Nanobody edits against a fish UPAR/Ly6 domain protein

The target was a UPAR/Ly6 domain-containing protein from Percomorphaceae, possibly one domain of the full protein.

Target sequence: MKTVIFALLVLLATTQSEALRCKCGGTYRNCRDPVETCYGSNQACASVIITVGSRPSYFQSCMSLLDCNKLNRPGISTARCCTTDLCNR

Starting nanobody: EVQLVESGGGLVQPGGSLRLSCAASGFTVSRYLVAWFRQAPGKEREGVSGINTREGWTYYADSVKGRFTISSDNAKNTVYLQMNSLRPEDTAVYYCARINILNLLLGSSSDNDYWGKGTLVTVSS

Modelled complex:
Amino acid sequence: MKTVIFALLVLLATTQSEALRCKCGGTYRNCRDPVETCYGSNQACASVIITVGSRPSYFQSCMSLLDCNKLNRPGISTARCCTTDLCNR
Amino acid sequence: EVQLVESGGGLVQPGGSLRLSCAASGFTVSRYLVAWFRQAPGKEREGVSGINTREGWTYYADSVKGRFTISSDNAKNTVYLQMNSLRPEDTAVYYCARINILNLLLGSSSDNDYWGKGTLVTVSS
């Protein structure tokens, strides 16, 4: 009885998932490391190409899934958004 | 010192028109992305339109395409937003900003961005 209760309490304490990790680089990002840890809810790894103007630019980073989806704007920018570690290759 | 000063806001009936002006000093508007944002009460600030004269492109949010036109007068160092066919949902404080394209698309801000104080546009019967 007590051993089962303790095991359940430990399991509850350890159920918090690891934060998502994403590649970081490119334009508009000041990456300290090529991998960054995402903080906040509903995070995704983003790989973004901004195509307006004479020089396309790209970057990889953490961002919310909502923000990542906002960057799919036909004729302006394309974003790949994914939710597994380092998926934004 | 970079400054952006908006003018031209006011009260207008639905279906009416206004032209907003953004007079810039401390930089040349033709060399940067200059954009209009708006914020209605209780809502997040959103990007409305932007112009990059040096690179030769404009941006419009879907909600204003075909109704709003952005332009610049480089001799006056001023950016304009012509707002036609105004609707009650266009009611907001309109801000002029010097900003990068990512922040315009996301409706966000960073330390290198410059903002005006805003001009109120009210569209109501």

The site on the target comprised helical Asp67, Lys70 and Leu71, strand residues Ile50, Phe59 and Ser77, and loop residues Tyr28, Arg29, Val52, Gly53, Ser54, Arg55, Arg73 and Ile76. The starting nanobody met it through CDR2 and CDR3. All structures and binding outcomes here were computed by a structure prediction model, and none was measured experimentally.

Numbering runs sequentially along each chain, not by an antibody scheme. Every edit was in the binder, and each mutant was compared with the parent, the best design up to that point.

1. The first mutant combined Tyr59 to Lys, Ile101 to Leu, Leu105 to Phe and Leu106 to Ile. It was far inferior by the score. In the parent, Tyr59 hydrogen-bonded to target Arg73, while the three CDR3 side chains covered target Tyr28, Ile50, Ile76 and the helix. The mutant could not be placed reliably, and no single edit could be blamed.

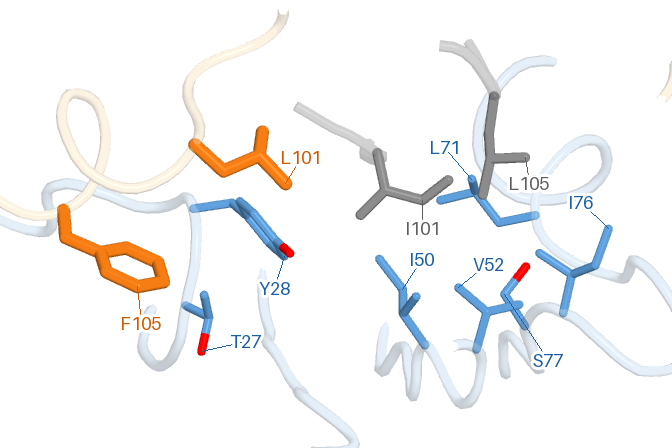
Leu105 to Phe and Ile101 to Leu are overlaid on the parent's pose near target Tyr28, Ile50, Leu71 and Ile76, with old side chains gray, new ones orange and target residues blue. Each close-up shows one of several predicted models, with close polar atoms joined by dashes; some don't hold up in repeat predictions, and the text doesn't count them.

2. Glu55 to His, in CDR2, decreased predicted affinity sharply. Glu55 had only grazed target Gly53 and Ser54, yet the mutant had no dependable binding geometry. Such light contact did not explain so large a loss.

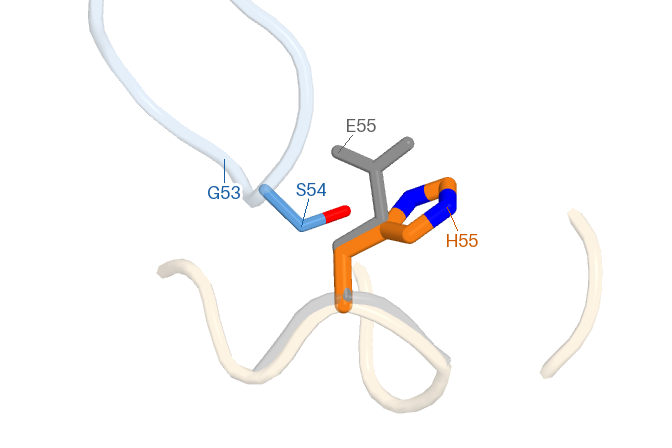
Glu55 to His is overlaid on the parent's pose beside target Gly53 and Ser54.

3. Leu106 to Ile, in CDR3, left predicted affinity about unchanged and was not kept. Both isomers lay against target Asp67, Lys70 and Leu71, and Ile106 added a backbone hydrogen bond to Lys70. This helix face appeared to accept either branching pattern at the same size.

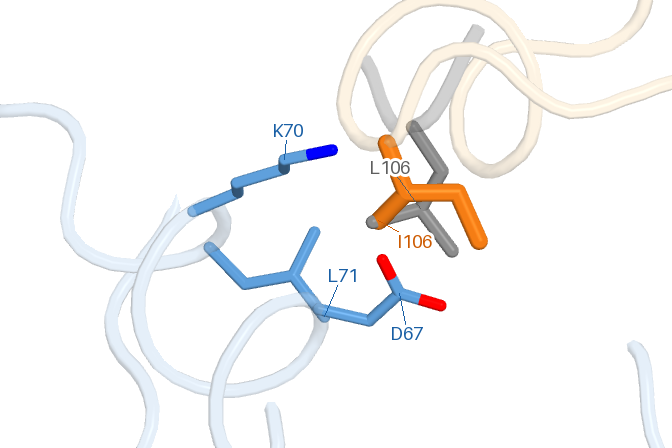
Leu106 to Ile is shown with target Asp67, Lys70 and Leu71.

4. Glu55 to Asp made the design far inferior by the score. The edit kept the charge and shortened the side chain near target Gly53 and Ser54, but no convincing complex emerged. Negative charge alone was evidently not enough here, and the contacts offered no further explanation.

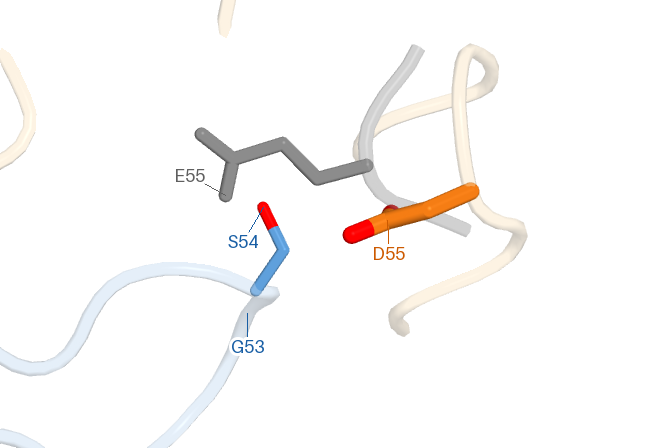
Glu55 to Asp is drawn on the parent's pose with target Gly53 and Ser54.

5. With Trp57 to Ile, in CDR2, predicted affinity increased, and this mutant became the parent. The indole had rested on target Val52 and Gly53, whereas isoleucine touched only Val52. The backbone of binder Glu55 gained hydrogen bonds with target Ser54, suggesting that the smaller side chain let the two loops settle together.

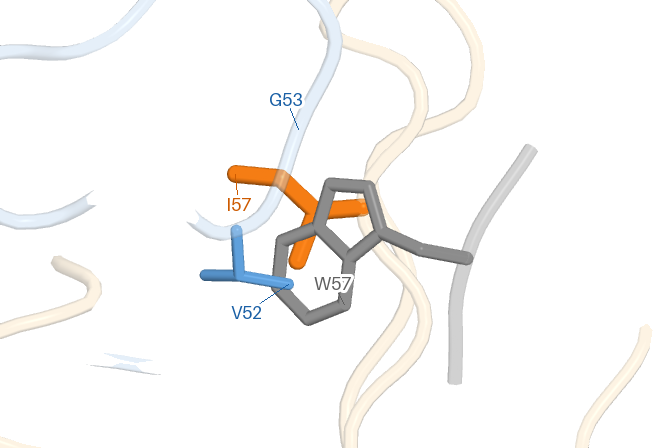
Trp57 to Ile is shown beside target Val52 and Gly53.

6. Gly56 to Asp together with Leu105 to Ile was superior by the score, and both edits were carried forward. Position 56 skimmed target Gly53 and Ser54 before and after. Ile105 kept the hydrophobic contact with target Leu71 and Ile76 but gave up leucine's packing and backbone hydrogen bond with target Arg73. That arginine now formed a salt bridge with Asp62 of the binder framework. The exchange may have helped, but neither edit was tested alone.

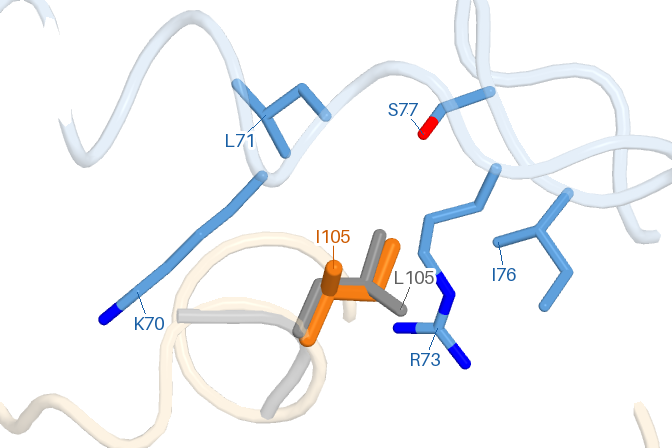
Leu105 to Ile is shown among target Lys70, Leu71, Arg73, Ile76 and Ser77.

7. Glu55 to Ser with Tyr59 to Ala brought a large decrease in predicted affinity, leaving no trustworthy pose. Alanine lacked the phenol that had hydrogen-bonded to target Arg73 and leaned on Ile76, a plausible cause. Glu55 had bonded to target Ser54 through its backbone, but that position had already proved sensitive, so either edit could have contributed.

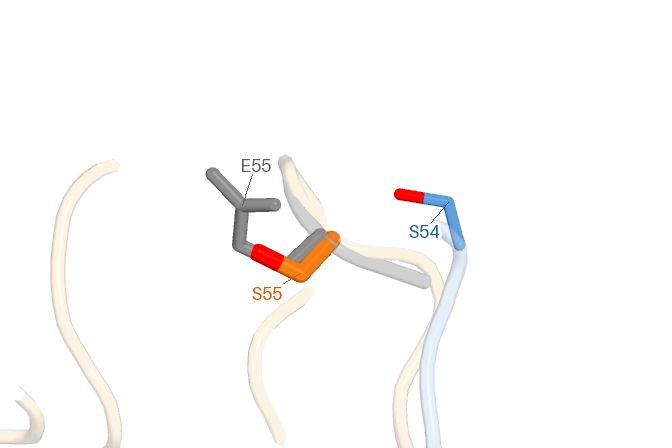
Glu55 to Ser is superimposed on the parent's pose next to target Ser54.

8. The Ile57 to Phe mutant was inferior by the score. The ring kept contact with target Val52 and also reached Ile76. However, binder Glu55 traded its own backbone bonds with target Ser54 for a side-chain bond, and binder Ile101 lost contact with target Tyr28. As with tryptophan, aromatic bulk seemed to hinder the backbone pairing.

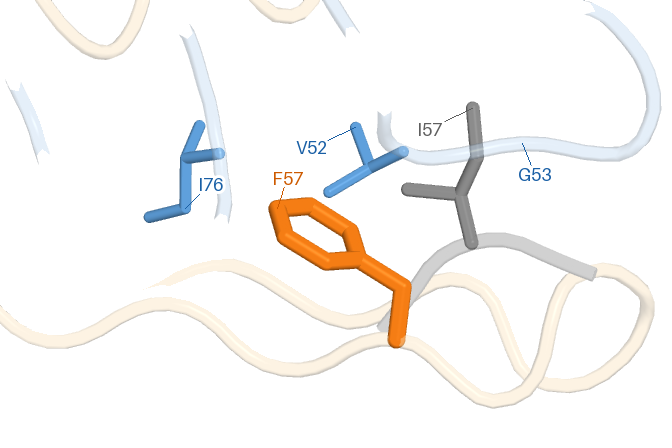
Ile57 to Phe is shown with target Val52, Gly53 and Ile76.

9. Val29 to Ile plus Leu102 to Val was roughly level by the score, so the parent stood. Position 29, in CDR1, had no lasting target contact in either form. In CDR3, Val102 still met target Tyr28 and Phe59 but exchanged Leu71 for Ile50, apparently an even trade of nonpolar surface.

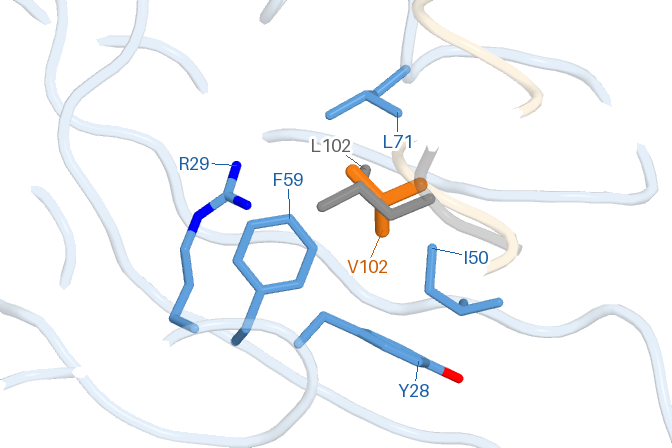
Leu102 to Val is shown among target Tyr28, Arg29, Ile50, Phe59 and Leu71.

10. After Arg54 to Ser, in CDR2, predicted affinity stayed about the same, and arginine was retained. Neither side chain engaged the target steadily, which fitted the neutral result.

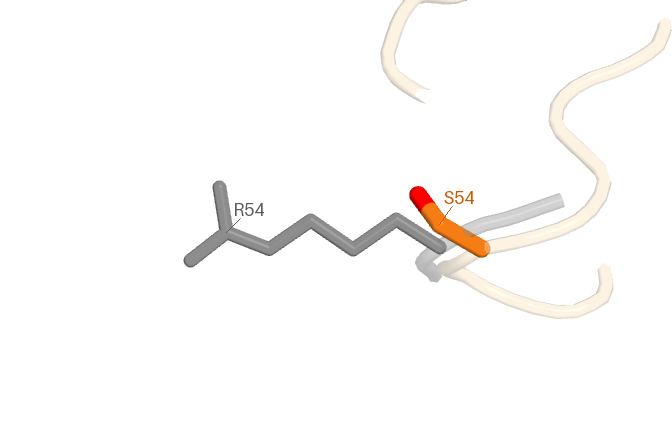
Arg54 to Ser is shown with no target residue near enough to draw.

11. Tyr59 to Lys, on its own, was far inferior by the score, and the binder's placement became uncertain. Tyrosine had offered a hydrogen bond to target Arg73 and a ring to Ile76. Lysine removed the ring and would have set a positive charge near the arginine, probably a poor match on both counts.

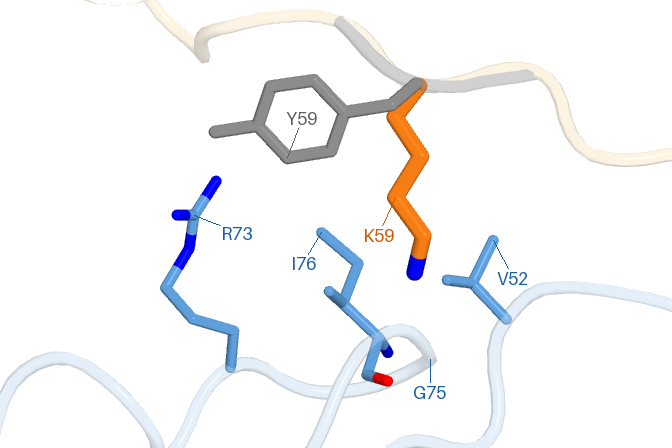
Tyr59 to Lys is overlaid on the parent's pose near target Val52, Arg73, Gly75 and Ile76.

12. This mutant combined Glu55 to Ile, Thr58 to Glu, Ile99 to Thr and Leu106 to Ile. Predicted affinity increased, and all four edits entered the parent. Ile55 preserved the backbone bonds with target Ser54, so these did not require glutamate. Position 58 lost a faint contact with target Val52, and position 99 stayed off the interface. Ile106 again added a backbone bond to target Lys70, while target Arg73 gained packing from binder Tyr59 and a backbone bond from binder Tyr60. Closer engagement of Arg73 may have mattered, but the credit could not be divided.

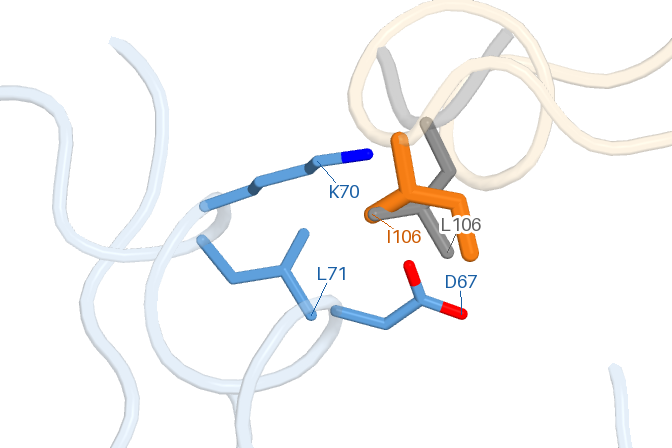
Leu106 to Ile is drawn against target Asp67, Lys70 and Leu71.

13. Leu102 to Thr decreased predicted affinity. Threonine still touched target Phe59 and Leu71, but both it and binder Asn100 lost contact with target Tyr28. Since the similarly sized valine had been tolerated, a hydroxyl in this nonpolar patch was the likelier problem.

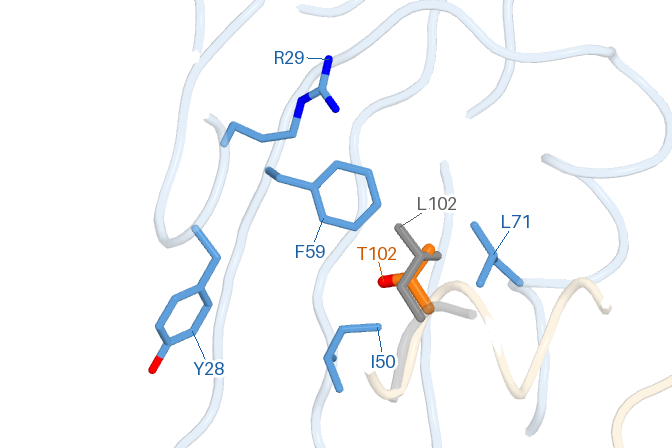
Leu102 to Thr is shown with target Tyr28, Arg29, Ile50, Phe59 and Leu71.

14. Leu102 to Val, now alone, was about equal to the parent by the score and was not adopted. Valine kept leucine's contacts with target Tyr28, Phe59 and Leu71 and added Ile50. This supported the inference that hydrophobicity mattered more here than length.

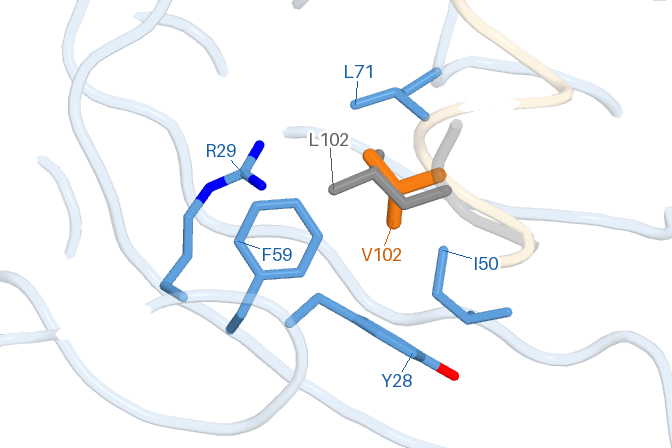
Leu102 to Val is drawn beside target Tyr28, Arg29, Ile50, Phe59 and Leu71.

15. With Ile106 to Trp, predicted affinity decreased steeply. Isoleucine had fitted against target Asp67, Lys70 and Leu71, whereas the mutant found no reliable position. The indole was probably too bulky for a spot that had accepted both leucine and isoleucine.

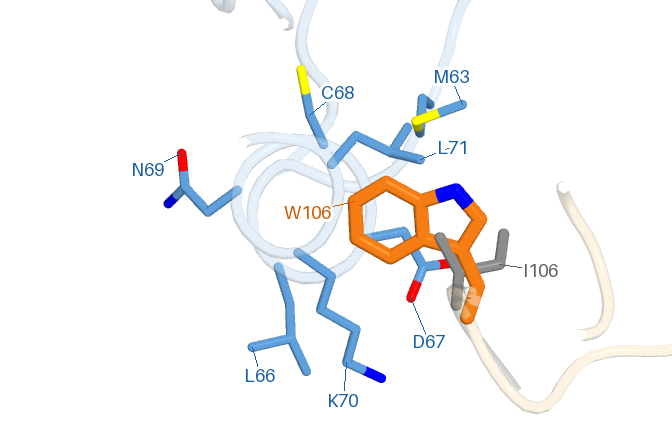
Ile106 to Trp is laid on the parent's pose near target Met63, Asp67, Lys70 and Leu71.

16. Arg54 to Gln left predicted affinity essentially unchanged, and the parent was kept. Binder Arg54 now lay close to the like charge of target Arg55, while glutamine made no persistent contact. Any repulsion between the arginines appeared to cost little.

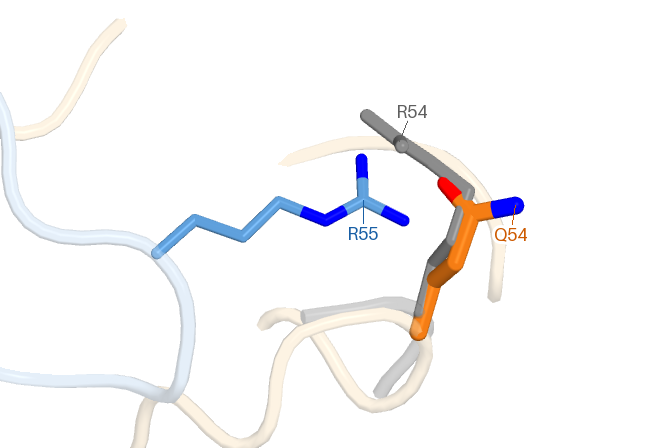
Arg54 to Gln is shown near target Arg55.

17. Asp56 to Ser, Tyr59 to Asp, Leu102 to Glu and Ile106 to His together were far inferior by the score, with no credible complex. Asp56 had only brushed target Gly53 and Ser54. The other edits removed the ring against target Arg73 and Ile76, put a charge where leucine had met target Tyr28, Phe59 and Leu71, and offered the helix a polar ring. Lost hydrophobic packing was a likely cause, although the edits were not separated.

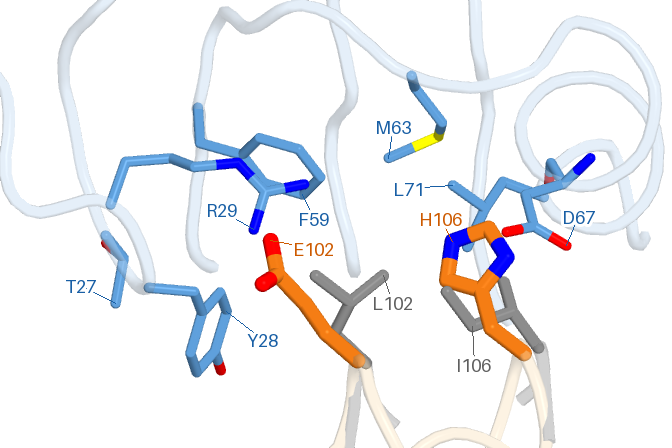
Leu102 to Glu and Ile106 to His are overlaid on the parent's pose near target Tyr28, Phe59, Asp67 and Leu71.

The best design was mutant 12, which was far superior to the start by the score and had a confidently predicted interface. It carried Glu55 to Ile, Gly56 to Asp, Trp57 to Ile, Thr58 to Glu, Ile99 to Thr, Leu105 to Ile and Leu106 to Ile.

Final nanobody: EVQLVESGGGLVQPGGSLRLSCAASGFTVSRYLVAWFRQAPGKEREGVSGINTRIDIEYYADSVKGRFTISSDNAKNTVYLQMNSLRPEDTAVYYCARTNILNLIIGSSSDNDYWGKGTLVTVSS

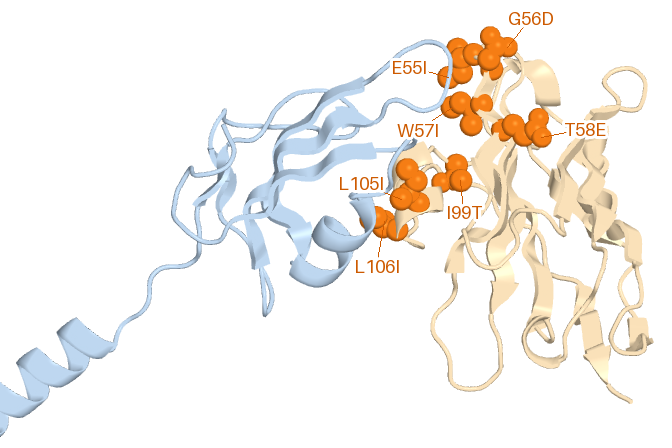
The whole final complex is shown with the target pale blue, the binder pale orange and side chains that differ from the start as orange spheres.

Against this target, the predictions favored medium-sized aliphatic side chains in CDR3. Binder Ile101 lay on target Ile50 and Val52, leucine or valine at 102 on Tyr28, Phe59 and Leu71, Ile105 on Leu71 and Ile76, and leucine or isoleucine at 106 on the helix. They also favored surrounding target Arg73 with binder Tyr59, the Tyr60 backbone and the Asp62 carboxylate. In CDR2, isoleucine was preferred to an aromatic ring at 57, alongside backbone pairing between position 55 and target Ser54. Binder position 54 was tolerant, whereas 55 rejected histidine and aspartate in the starting design for unclear reasons. The predictions also argued against replacing Tyr59, placing a polar side chain at 102 or enlarging 106 to tryptophan.